Mutations in an antibody Fv modeled against a putative nucleotidyltransferase

The target was a putative nucleotidyltransferase from Halanaerobium.

Target sequence: MSKKYPLLFKDSKKEEKEKRRQEALTKAKEAAKVLKEKYKAEKVVLFGSVLDQDRFYLRSDVDLAVFGLKDELFYKAYAEVMNILSGFEVDLLDYKECRESFKKEIKERGVEL

Starting Fv, numbered sequentially along each chain: VH: QVQLQESGPGLVKPSETLSLTCTVSGFSDSDKVVHWVRQAPGKGLEWLGVILDEGNPYYNTPFTSRLTISVDTSKNQFSLKLSSVTAADTAVYYCARPGNLYIMHWGQGTLVTVSS VL: EIVLTQSPDFQSVTPKEKVTITCRASQSVMDNLHWYQQKPDQSPKLLIKHEDRRVSGIPSRFSGSGSGTDFTLTINSLEAEDAATYYCQQSLRFQYTFGQGTKLEIK

Folding the sequences together gives this model.
């Protein structure tokens, strides 16, 4: 903590959170490409706090929903997504198996990657 | 239909290595993921780990120093080795196959007793 | 580690009654919560996947519900064959954990 520049210290914390969020967004796009190209997913949707700079903290999860992924491929796909998003905790939801409240959030507030 | 069969020695001495195999039949070309779970007598289920395609294992954290899970894909045979065993490792050992992230098909289990 | 705590540990139940078993997660697992039945000397059997999705072939008297950290398995009209131990299990991030189990016995 800087004794001379407390305002710069606060700006540094806000900037650090946003830099981490942008890293999450970049890696999520890479993961979506792999899910679609290698695992033949129909689409991938980013949702949750990562979409909102005021809600995304340094320890926040990254939430992805995958559409049209075969059940037998889910394990391998999730493991690869975790590797791509190394440094983040990742929740990969299978859209067809999730609760209706999550389906609604994904459709209404999610961003297709 | 997928079926799994565990096999192993039944009895292992303390400080030695427990070795088990799991043979999977009805196996499709697309998926070679196997979980290992154990259950001490009268106790609950304890997840040990999973091995993914191409032999990449994930272990339950307390077991990372003692546990090795492997696969011989040419034989559809999965192996578990647990080193430096004690009486606390006495359990029925299951191999199992997932559906999605849930465990779908379980073997019948094999009892391994650790005793002098 | 995500700890799953089941309640009760044991329950003696009467046929045709409604039985409720709970599972509490130490942090949100979203809907990555699954329920298994294990009868004596048998392998576990999957009942409910992803919180409330009954597996094909499982009787409709079994149902699941939840809210991210608090989950319930319900047996609406208990039958004698339902005497077993029930486990919840979470599947986040390849660090799976099971609840300690709930044993149901018939009175």
């Amino acid at each position: 903590m800087s004794k001379k520049y407390p305002l710069l210290f606060k700006d540094s914390k806000k900037e650090e959170k946003e830099k981490r969020r942008q890293e999450a967004l970049t890696k999520a796009k890479e993961a979506a490409k792999v899910l679609k190209e290698k695992y033949k997913a129909e689409k991938v949707v980013l949702f949750g706090s990562v979409l909102d700079q005021d809600r995304f903290y340094l320890r926040s999860d990254v939430d992805l929903a995958v559409f049209g992924l075969k059940d037998e491929l889910f394990y391998k796909a999730y493991a690869e997504v975790m590797n791509i998003l190394s440094g983040f905790e990742v929740d990969l939801l299978d859209y067809k198996e999730c609760r209706e409240s999550f389906k609604k959030e994904i459709k209404e507030r999610g961003v297709e990657l | 239909q997928v079926q799994l069969q565990e096999s192993g020695p039944g009895l292992v001495k303390p400080s030695e290595t427990l070795s088990l195999t799991c043979t999977v039949s009805g196996f499709s070309d697309s998926d070679k993921v196997v979980h290992w779970v154990r259950q001490a007598p009268g106790k609950g289920l304890e997840w040990l780990g999973v091995i993914l395609d191409e032999g990449n294992p994930y272990y339950n954290t307390p077991f990372t120093s003692r546990l090795t899970i492997s696969v011989d894909t040419s034989k559809n045979q999965f192996s578990l080795k647990l080193s430096s065993v004690t009486a606390a490792d006495t359990a029925v050992y299951y191999c199992a196959r997932p559906g999605n992230l849930y465990i779908m098909h379980w073997g019948q289990g094999t009892l391994v007793t650790v005793s002098s | 580690e995500i700890v799953l705590t089941q309640s009760p540990d044991f329950q003696s139940v009467t046929p045709k009654e409604k039985v409720t078993i709970t599972c509490r997660a130490s942090q949100s697992v979203m809907d990555n919560l699954h329920w298994y039945q294990q009868k004596p000397d048998q392998s576990p059997k999957l009942l409910i996947k992803h919180e409330d999705r009954r597996v094909s072939g499982i009787p409709s008297r079994f149902s699941g519900s939840g809210s991210g950290t608090d989950f319930t398995l319900t047996i609406n009209s208990l039958e004698a064959e339902d005497a077993a131990t029930y486990y919840c299990q979470q599947s986040l991030r390849f660090q799976y954990t099971f609840g300690q189990g709930t044993k149901l016995e018939i009175k």

All complexes were modeled, and the binding outcomes were predicted from them rather than measured.

The first mutant, light F94L, was predicted to bind far worse than the starting design, which remained the baseline. Light Phe94 in CDR-L3 had rested against a helical patch formed by target Tyr75, Tyr78, Ala79 and Met82. With leucine, the Fv could not be placed reliably on the target, suggesting that this patch needed the breadth of an aromatic ring as well as its hydrophobicity.

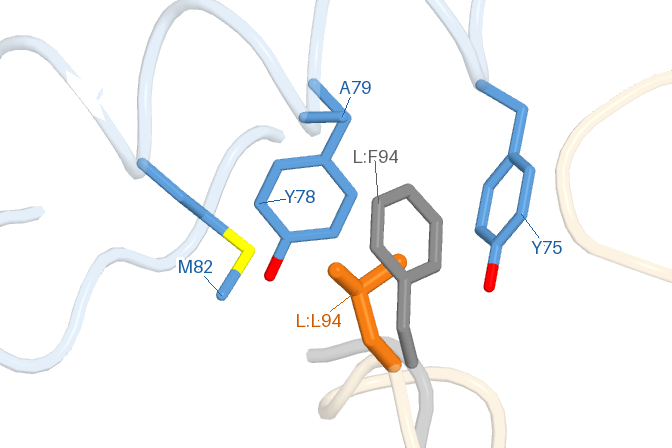
Light F94L, with the old side chain in gray, the new one in orange, and target Tyr75, Tyr78, Ala79 and Met82 in blue. Each close-up shows one of several predicted models, with close polar atoms joined by dashes; a bond that most other predictions lack is treated as absent in the text.

Light H50D/L92R/R93I came out far behind in the prediction. In the baseline, light His50 in CDR-L2 lay against target Glu97, while in CDR-L3 light Leu92 grazed target Tyr78 and Asp91, and light Arg93 formed salt bridges with target Asp61, Glu89 and Asp91. The mutant gave no dependable complex. Removing that arginine and placing an aspartate near a glutamate were both plausible causes, but neither was tested alone.

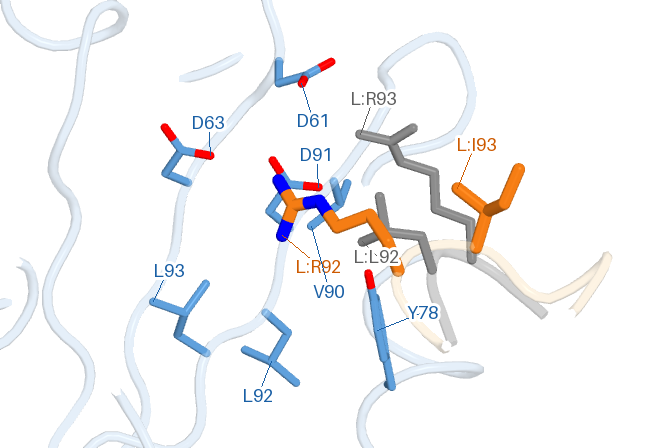
Light R93I and L92R, overlaid on the baseline pose, with target Asp61, Asp63, Tyr78 and Asp91.

Heavy N100V with light M30I/Y96L left predicted affinity about the same and was not retained. In CDR-H3, heavy Val100 kept the asparagine's contact with target Phe74 and added one with target Asp71, but could not hydrogen-bond to target Asp94. In CDR-L1, light Ile30 still met target Leu93 and Phe102 but, unlike methionine, missed Phe47 and Asp91. In CDR-L3, light Leu96 only brushed target Tyr75, against which the tyrosine had packed. The contacts did not explain why these losses cost so little.

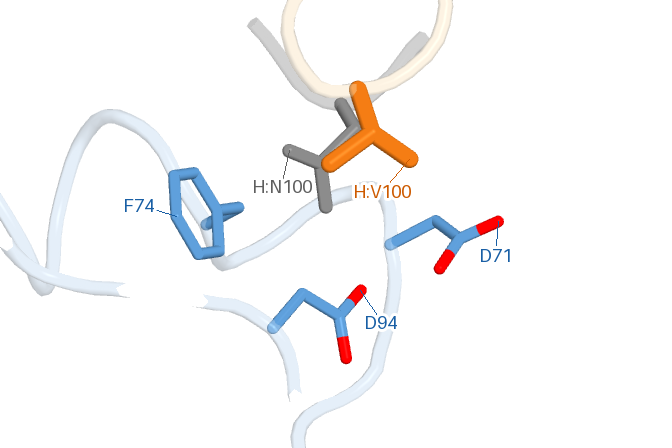
Heavy N100V with target Asp71, Phe74 and Asp94.

Light D31E was expected to help and became the baseline. Light Asp31 in CDR-L1 had touched target Cys98 and Phe102 and hydrogen-bonded to the backbone of target Arg99. Glutamate stayed against target Phe102 and now lay along Arg99 in a salt bridge, probably because its extra methylene gave it the reach. Light Glu51 lost its own bridge to that arginine, and light Met30 withdrew from target Leu93 and Phe102, while light Asp52 gained contact with target Arg99.

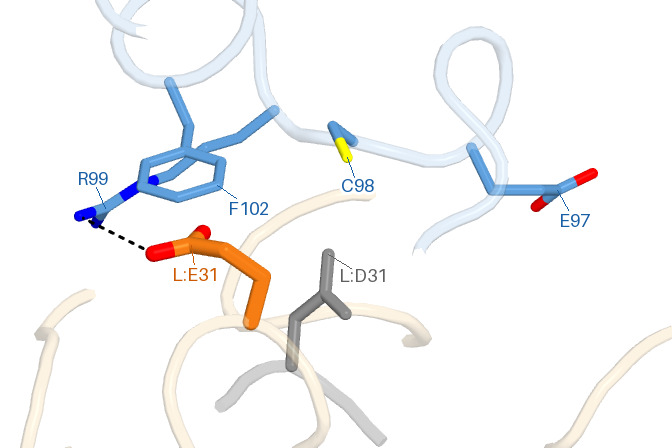
Light D31E with target Glu97, Cys98, Arg99 and Phe102.

For heavy L52A/L101S with light M30R, predicted binding was weaker. Alanine at heavy 52 in CDR-H2 gave up the leucine's contact with target Tyr75. In CDR-H3, heavy Leu101 had covered target Phe74, Tyr75 and Tyr78, whereas serine merely skimmed Phe74. Light Arg30 exchanged contact with target Phe47 for salt bridges to target Asp61, Asp63 and Asp91, and light Arg93 lost its bridge to the last of these. The new charge pairs apparently did not repay the lost nonpolar contact.

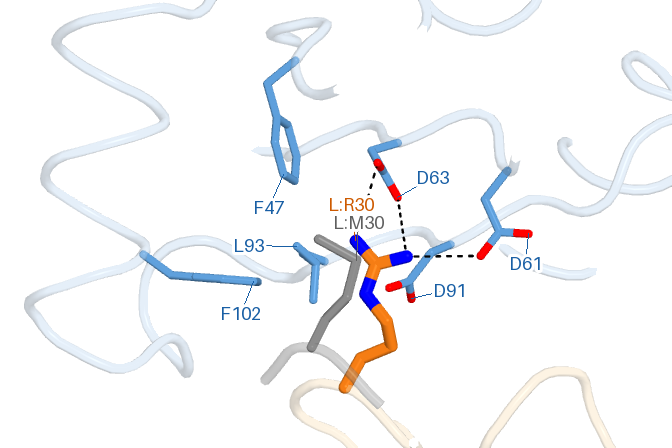
Light M30R with target Phe47, Asp61, Asp63 and Asp91.

Heavy L101S alone lowered predicted affinity and was set aside. Serine kept the contact with target Phe74 and the backbone hydrogen bond to target Tyr75, but no longer packed against Tyr75 or Tyr78. Reduced cover of these aromatic residues was the likely cost in this background, although contacts also shifted elsewhere in both antibody chains.

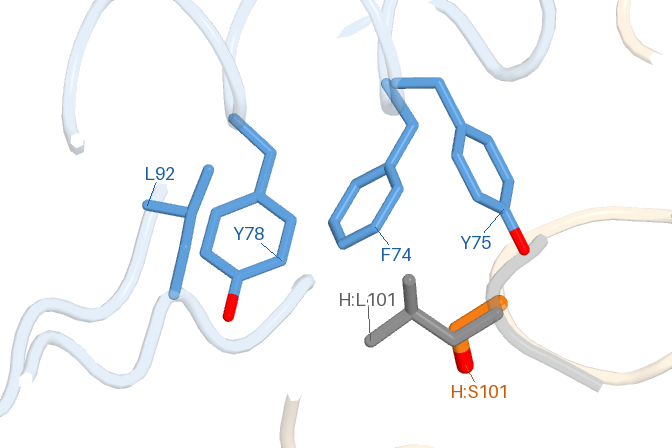
Heavy L101S with target Phe74, Tyr75, Tyr78 and Leu92.

Heavy N100R/Y102F with light D52T was predicted to bind far worse. In the baseline, heavy Asn100 hydrogen-bonded to target Asp94, heavy Tyr102 in the same loop hydrogen-bonded to target Glu97, and light Asp52 in CDR-L2 touched target Arg99. No reliable binding position emerged for the mutant. Crowding by the arginine or loss of the tyrosine hydroxyl may have contributed, but the mutations could not be separated.

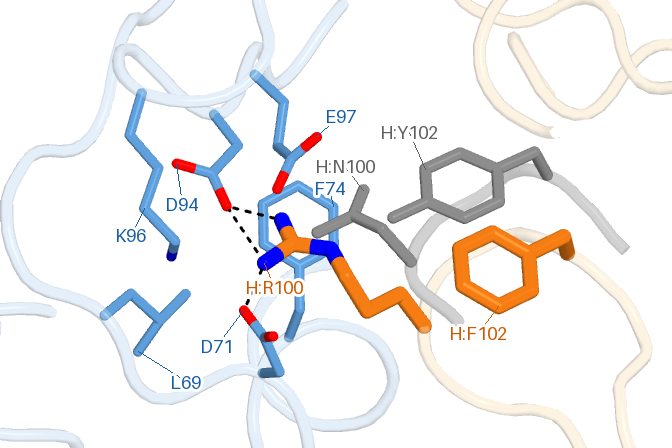
Heavy N100R/Y102F with target Asp71, Phe74, Asp94 and Glu97.

Heavy Y58F with light N32S/Y96K came out ahead in the prediction and was carried forward. Heavy Phe58 in CDR-H2 settled against target Ala79, which the tyrosine had only grazed. Light Lys96 preserved a hydrogen bond to target Tyr75 and also packed against it, while light Ser32 in CDR-L1 gave up a marginal contact with target Leu93. Light Met30 regained target Leu93 and Phe102, although light Lys49 lost its salt bridge to target Glu97. Closer nonpolar packing may have explained the gain, which could not be assigned to one mutation.

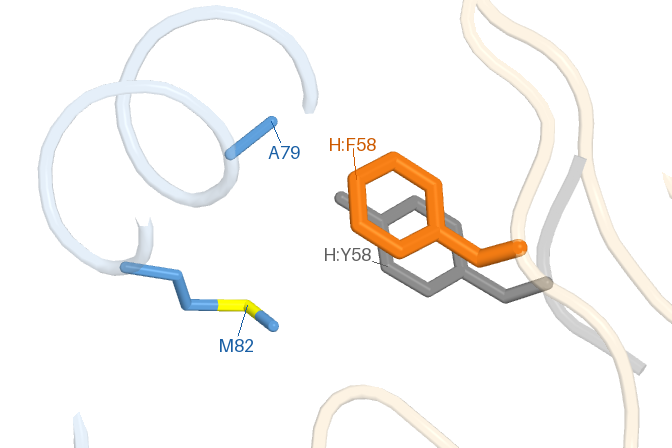
Heavy Y58F with target Ala79 and Met82.

With heavy N100G/L101S and light R53K, predicted binding was stronger, and this mutant became the baseline. Heavy Gly100 lost the asparagine's hydrogen bonds to target Asp71 and Asp94, and heavy Ser101 kept only the target Phe74 contact and the backbone bond to target Tyr75. In CDR-L2, light Lys53 held the backbone of target Glu97 as arginine had, while the salt bridge to that residue passed to framework residue light Lys49. Heavy Asp53 gained a bridge to target Lys76. Because heavy L101S alone had been unfavorable, its effect seemed to depend on context, perhaps because an adjacent glycine let the loop relax.

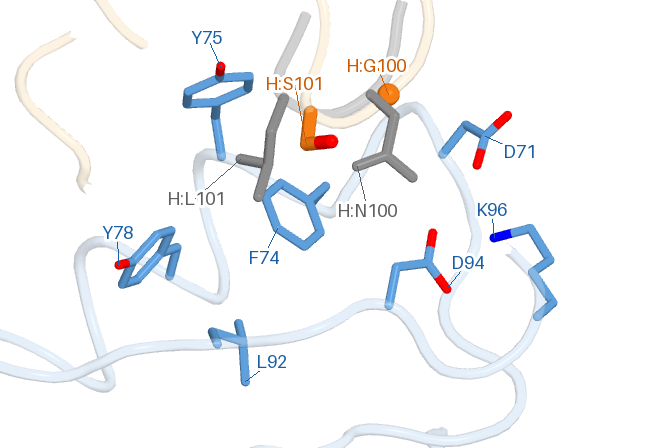
Heavy N100G/L101S with target Asp71, Phe74, Tyr75, Tyr78 and Asp94.

Light M30R alone was expected to hurt greatly. Methionine had spanned target Phe47, Asp91, Leu93 and Phe102, and arginine traded that packing for salt bridges to target Asp63 and Asp91. Despite the surrounding acids, this spot appeared to favor a nonpolar side chain, since exposed salt bridges often recover little of the cost of removing water from their charges.

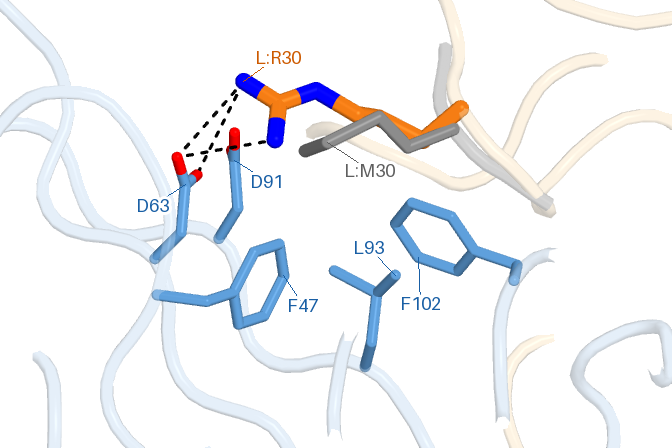
Light M30R with target Phe47, Asp63, Asp91, Leu93 and Phe102.

Heavy L52A with light E51A/F94L had much lower predicted affinity. The mutations shortened heavy Leu52, which touched target Tyr75, and light Glu51 in CDR-L2, which touched target Arg99, and removed the light Phe94 ring from its helical patch. The modeled complex was too uncertain to assign new contacts. Light F94L was the likeliest cause, having had a similar effect alone.

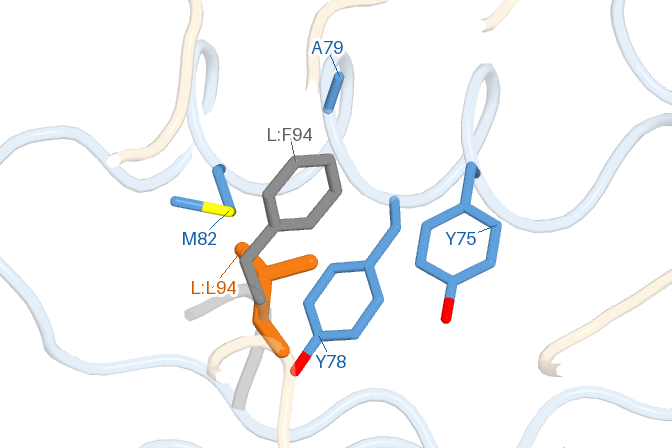
Light F94L with target Tyr75, Tyr78, Ala79 and Met82.

Heavy G100M fell far behind the baseline in the prediction. Where glycine had scarcely reached the surface, methionine pressed against target Asp71, Phe74 and Asp94 and made a backbone hydrogen bond to target Tyr75. However, heavy Ser101 lost target Phe74, and light Lys49 and Lys53 lost their salt bridge and packing, respectively, with target Glu97. A long nonpolar side chain between acidic residues probably disturbed more than it added.

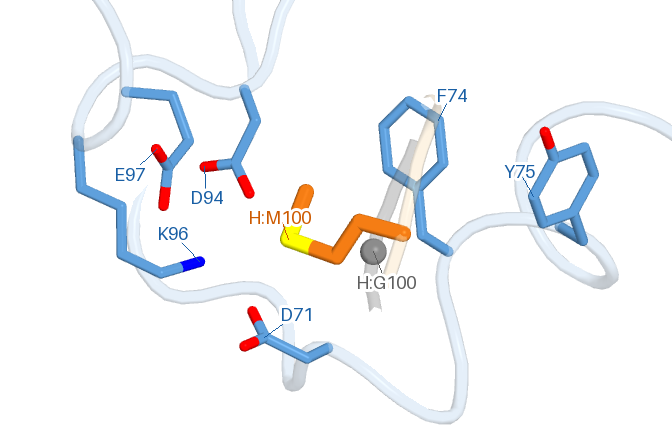
Heavy G100M with target Asp71, Phe74, Tyr75, Asp94 and Glu97.

For heavy G99D with light E51S/L92Y, predicted binding was far weaker. Heavy Gly99 in CDR-H3 had sat just within reach of target Asp71, and light Glu51 against target Arg99. Light Leu92 had touched target Asp91 and hydrogen-bonded through its backbone to target Tyr78. The mutant found no trustworthy placement, so repulsion between the aspartates and crowding by the tyrosine remained conjectures.

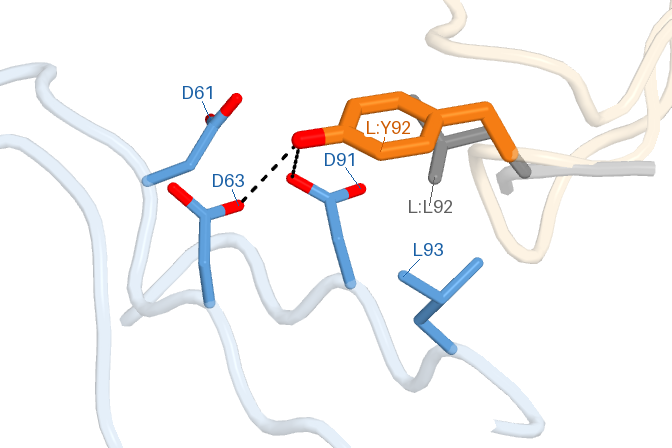
Light L92Y with target Asp61, Asp63, Asp91 and Leu93.

Heavy P98K with light E51I/K53A was predicted to bind worse, leaving the baseline unchanged. Heavy Lys98 in CDR-H3 and light Ile51 kept their predecessors' contacts with target Tyr75 and Arg99, respectively. Light Ala53 no longer held target Glu97, which also lost its salt bridge to light Lys49 but gained a hydrogen bond from light His50. Heavy Ser101 lost its backbone bond to target Tyr75. Less positive charge near that glutamate, or a looser loop without proline, could have been responsible.

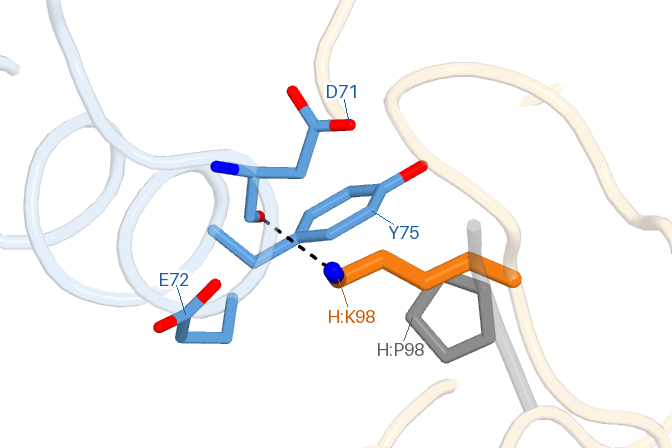
Heavy P98K with target Asp71, Glu72 and Tyr75.

Heavy V33S/L52A raised predicted affinity and was retained. Heavy Val33 in CDR-H1 and heavy Leu52 had both leaned on target Tyr75, and their smaller replacements made only glancing contact there. New hydrogen bonds joined heavy Asn56 to target Asn83 and the backbone of light Phe94 to target Tyr78. Trimming both side chains may have let the helix seat better, although heavy L52A had also appeared in unfavorable combinations and was never tested alone.

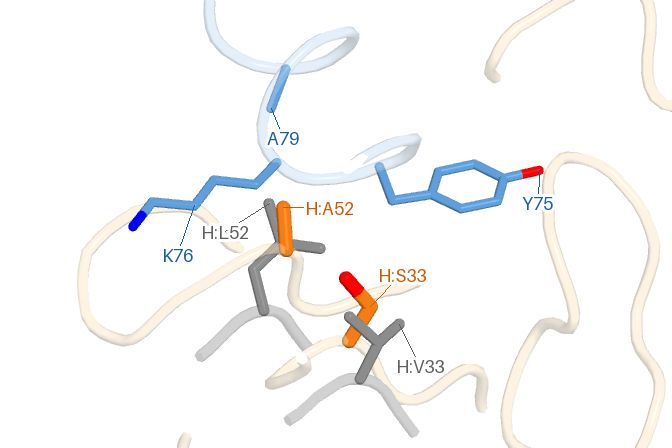
Heavy V33S/L52A with target Tyr75, Lys76 and Ala79.

This mutant was the best design overall, carrying heavy V33S/L52A/Y58F/N100G/L101S and light D31E/N32S/R53K/Y96K. It was predicted to bind far better than the starting Fv, and its interface was modeled with confidence.

Final Fv: VH: QVQLQESGPGLVKPSETLSLTCTVSGFSDSDKSVHWVRQAPGKGLEWLGVIADEGNPFYNTPFTSRLTISVDTSKNQFSLKLSSVTAADTAVYYCARPGGSYIMHWGQGTLVTVSS VL: EIVLTQSPDFQSVTPKEKVTITCRASQSVMESLHWYQQKPDQSPKLLIKHEDKRVSGIPSRFSGSGSGTDFTLTINSLEAEDAATYYCQQSLRFQKTFGQGTKLEIK

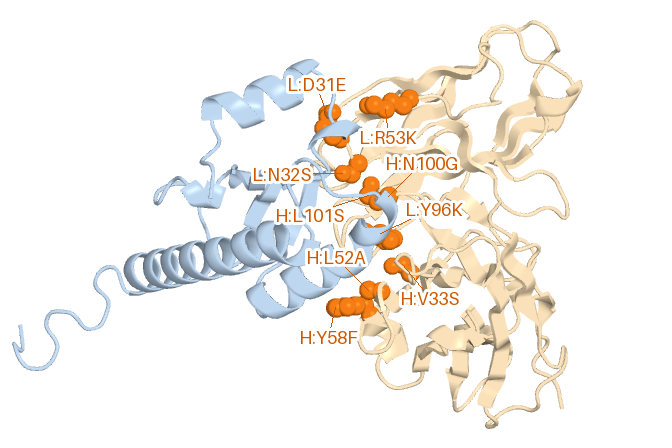
The whole final complex, with the target in pale blue, the Fv in pale orange and the side chains that differ from the start as orange spheres.

Overall, the predictions favored an aromatic ring at light 94 against target Tyr75, Tyr78, Ala79 and Met82, flanked by heavy Phe58 and light Lys96. They also favored a nonpolar residue at light 30 for the patch around target Leu93 and Phe102, and glutamate over aspartate at light 31 to reach target Arg99. In the best model, basic side chains met the target's acids, with light Arg93 at target Asp61, Glu89 and Asp91, and light Lys49 and Lys53 at target Glu97. Small residues at heavy 33, 52, 100 and 101 suited the helix bearing target Phe74 and Tyr75, although their advantage was seen only in combinations. The clearest things to avoid were leucine at light 94, arginine at light 30, a long side chain such as methionine at heavy 100, and serine at heavy 101 introduced on its own.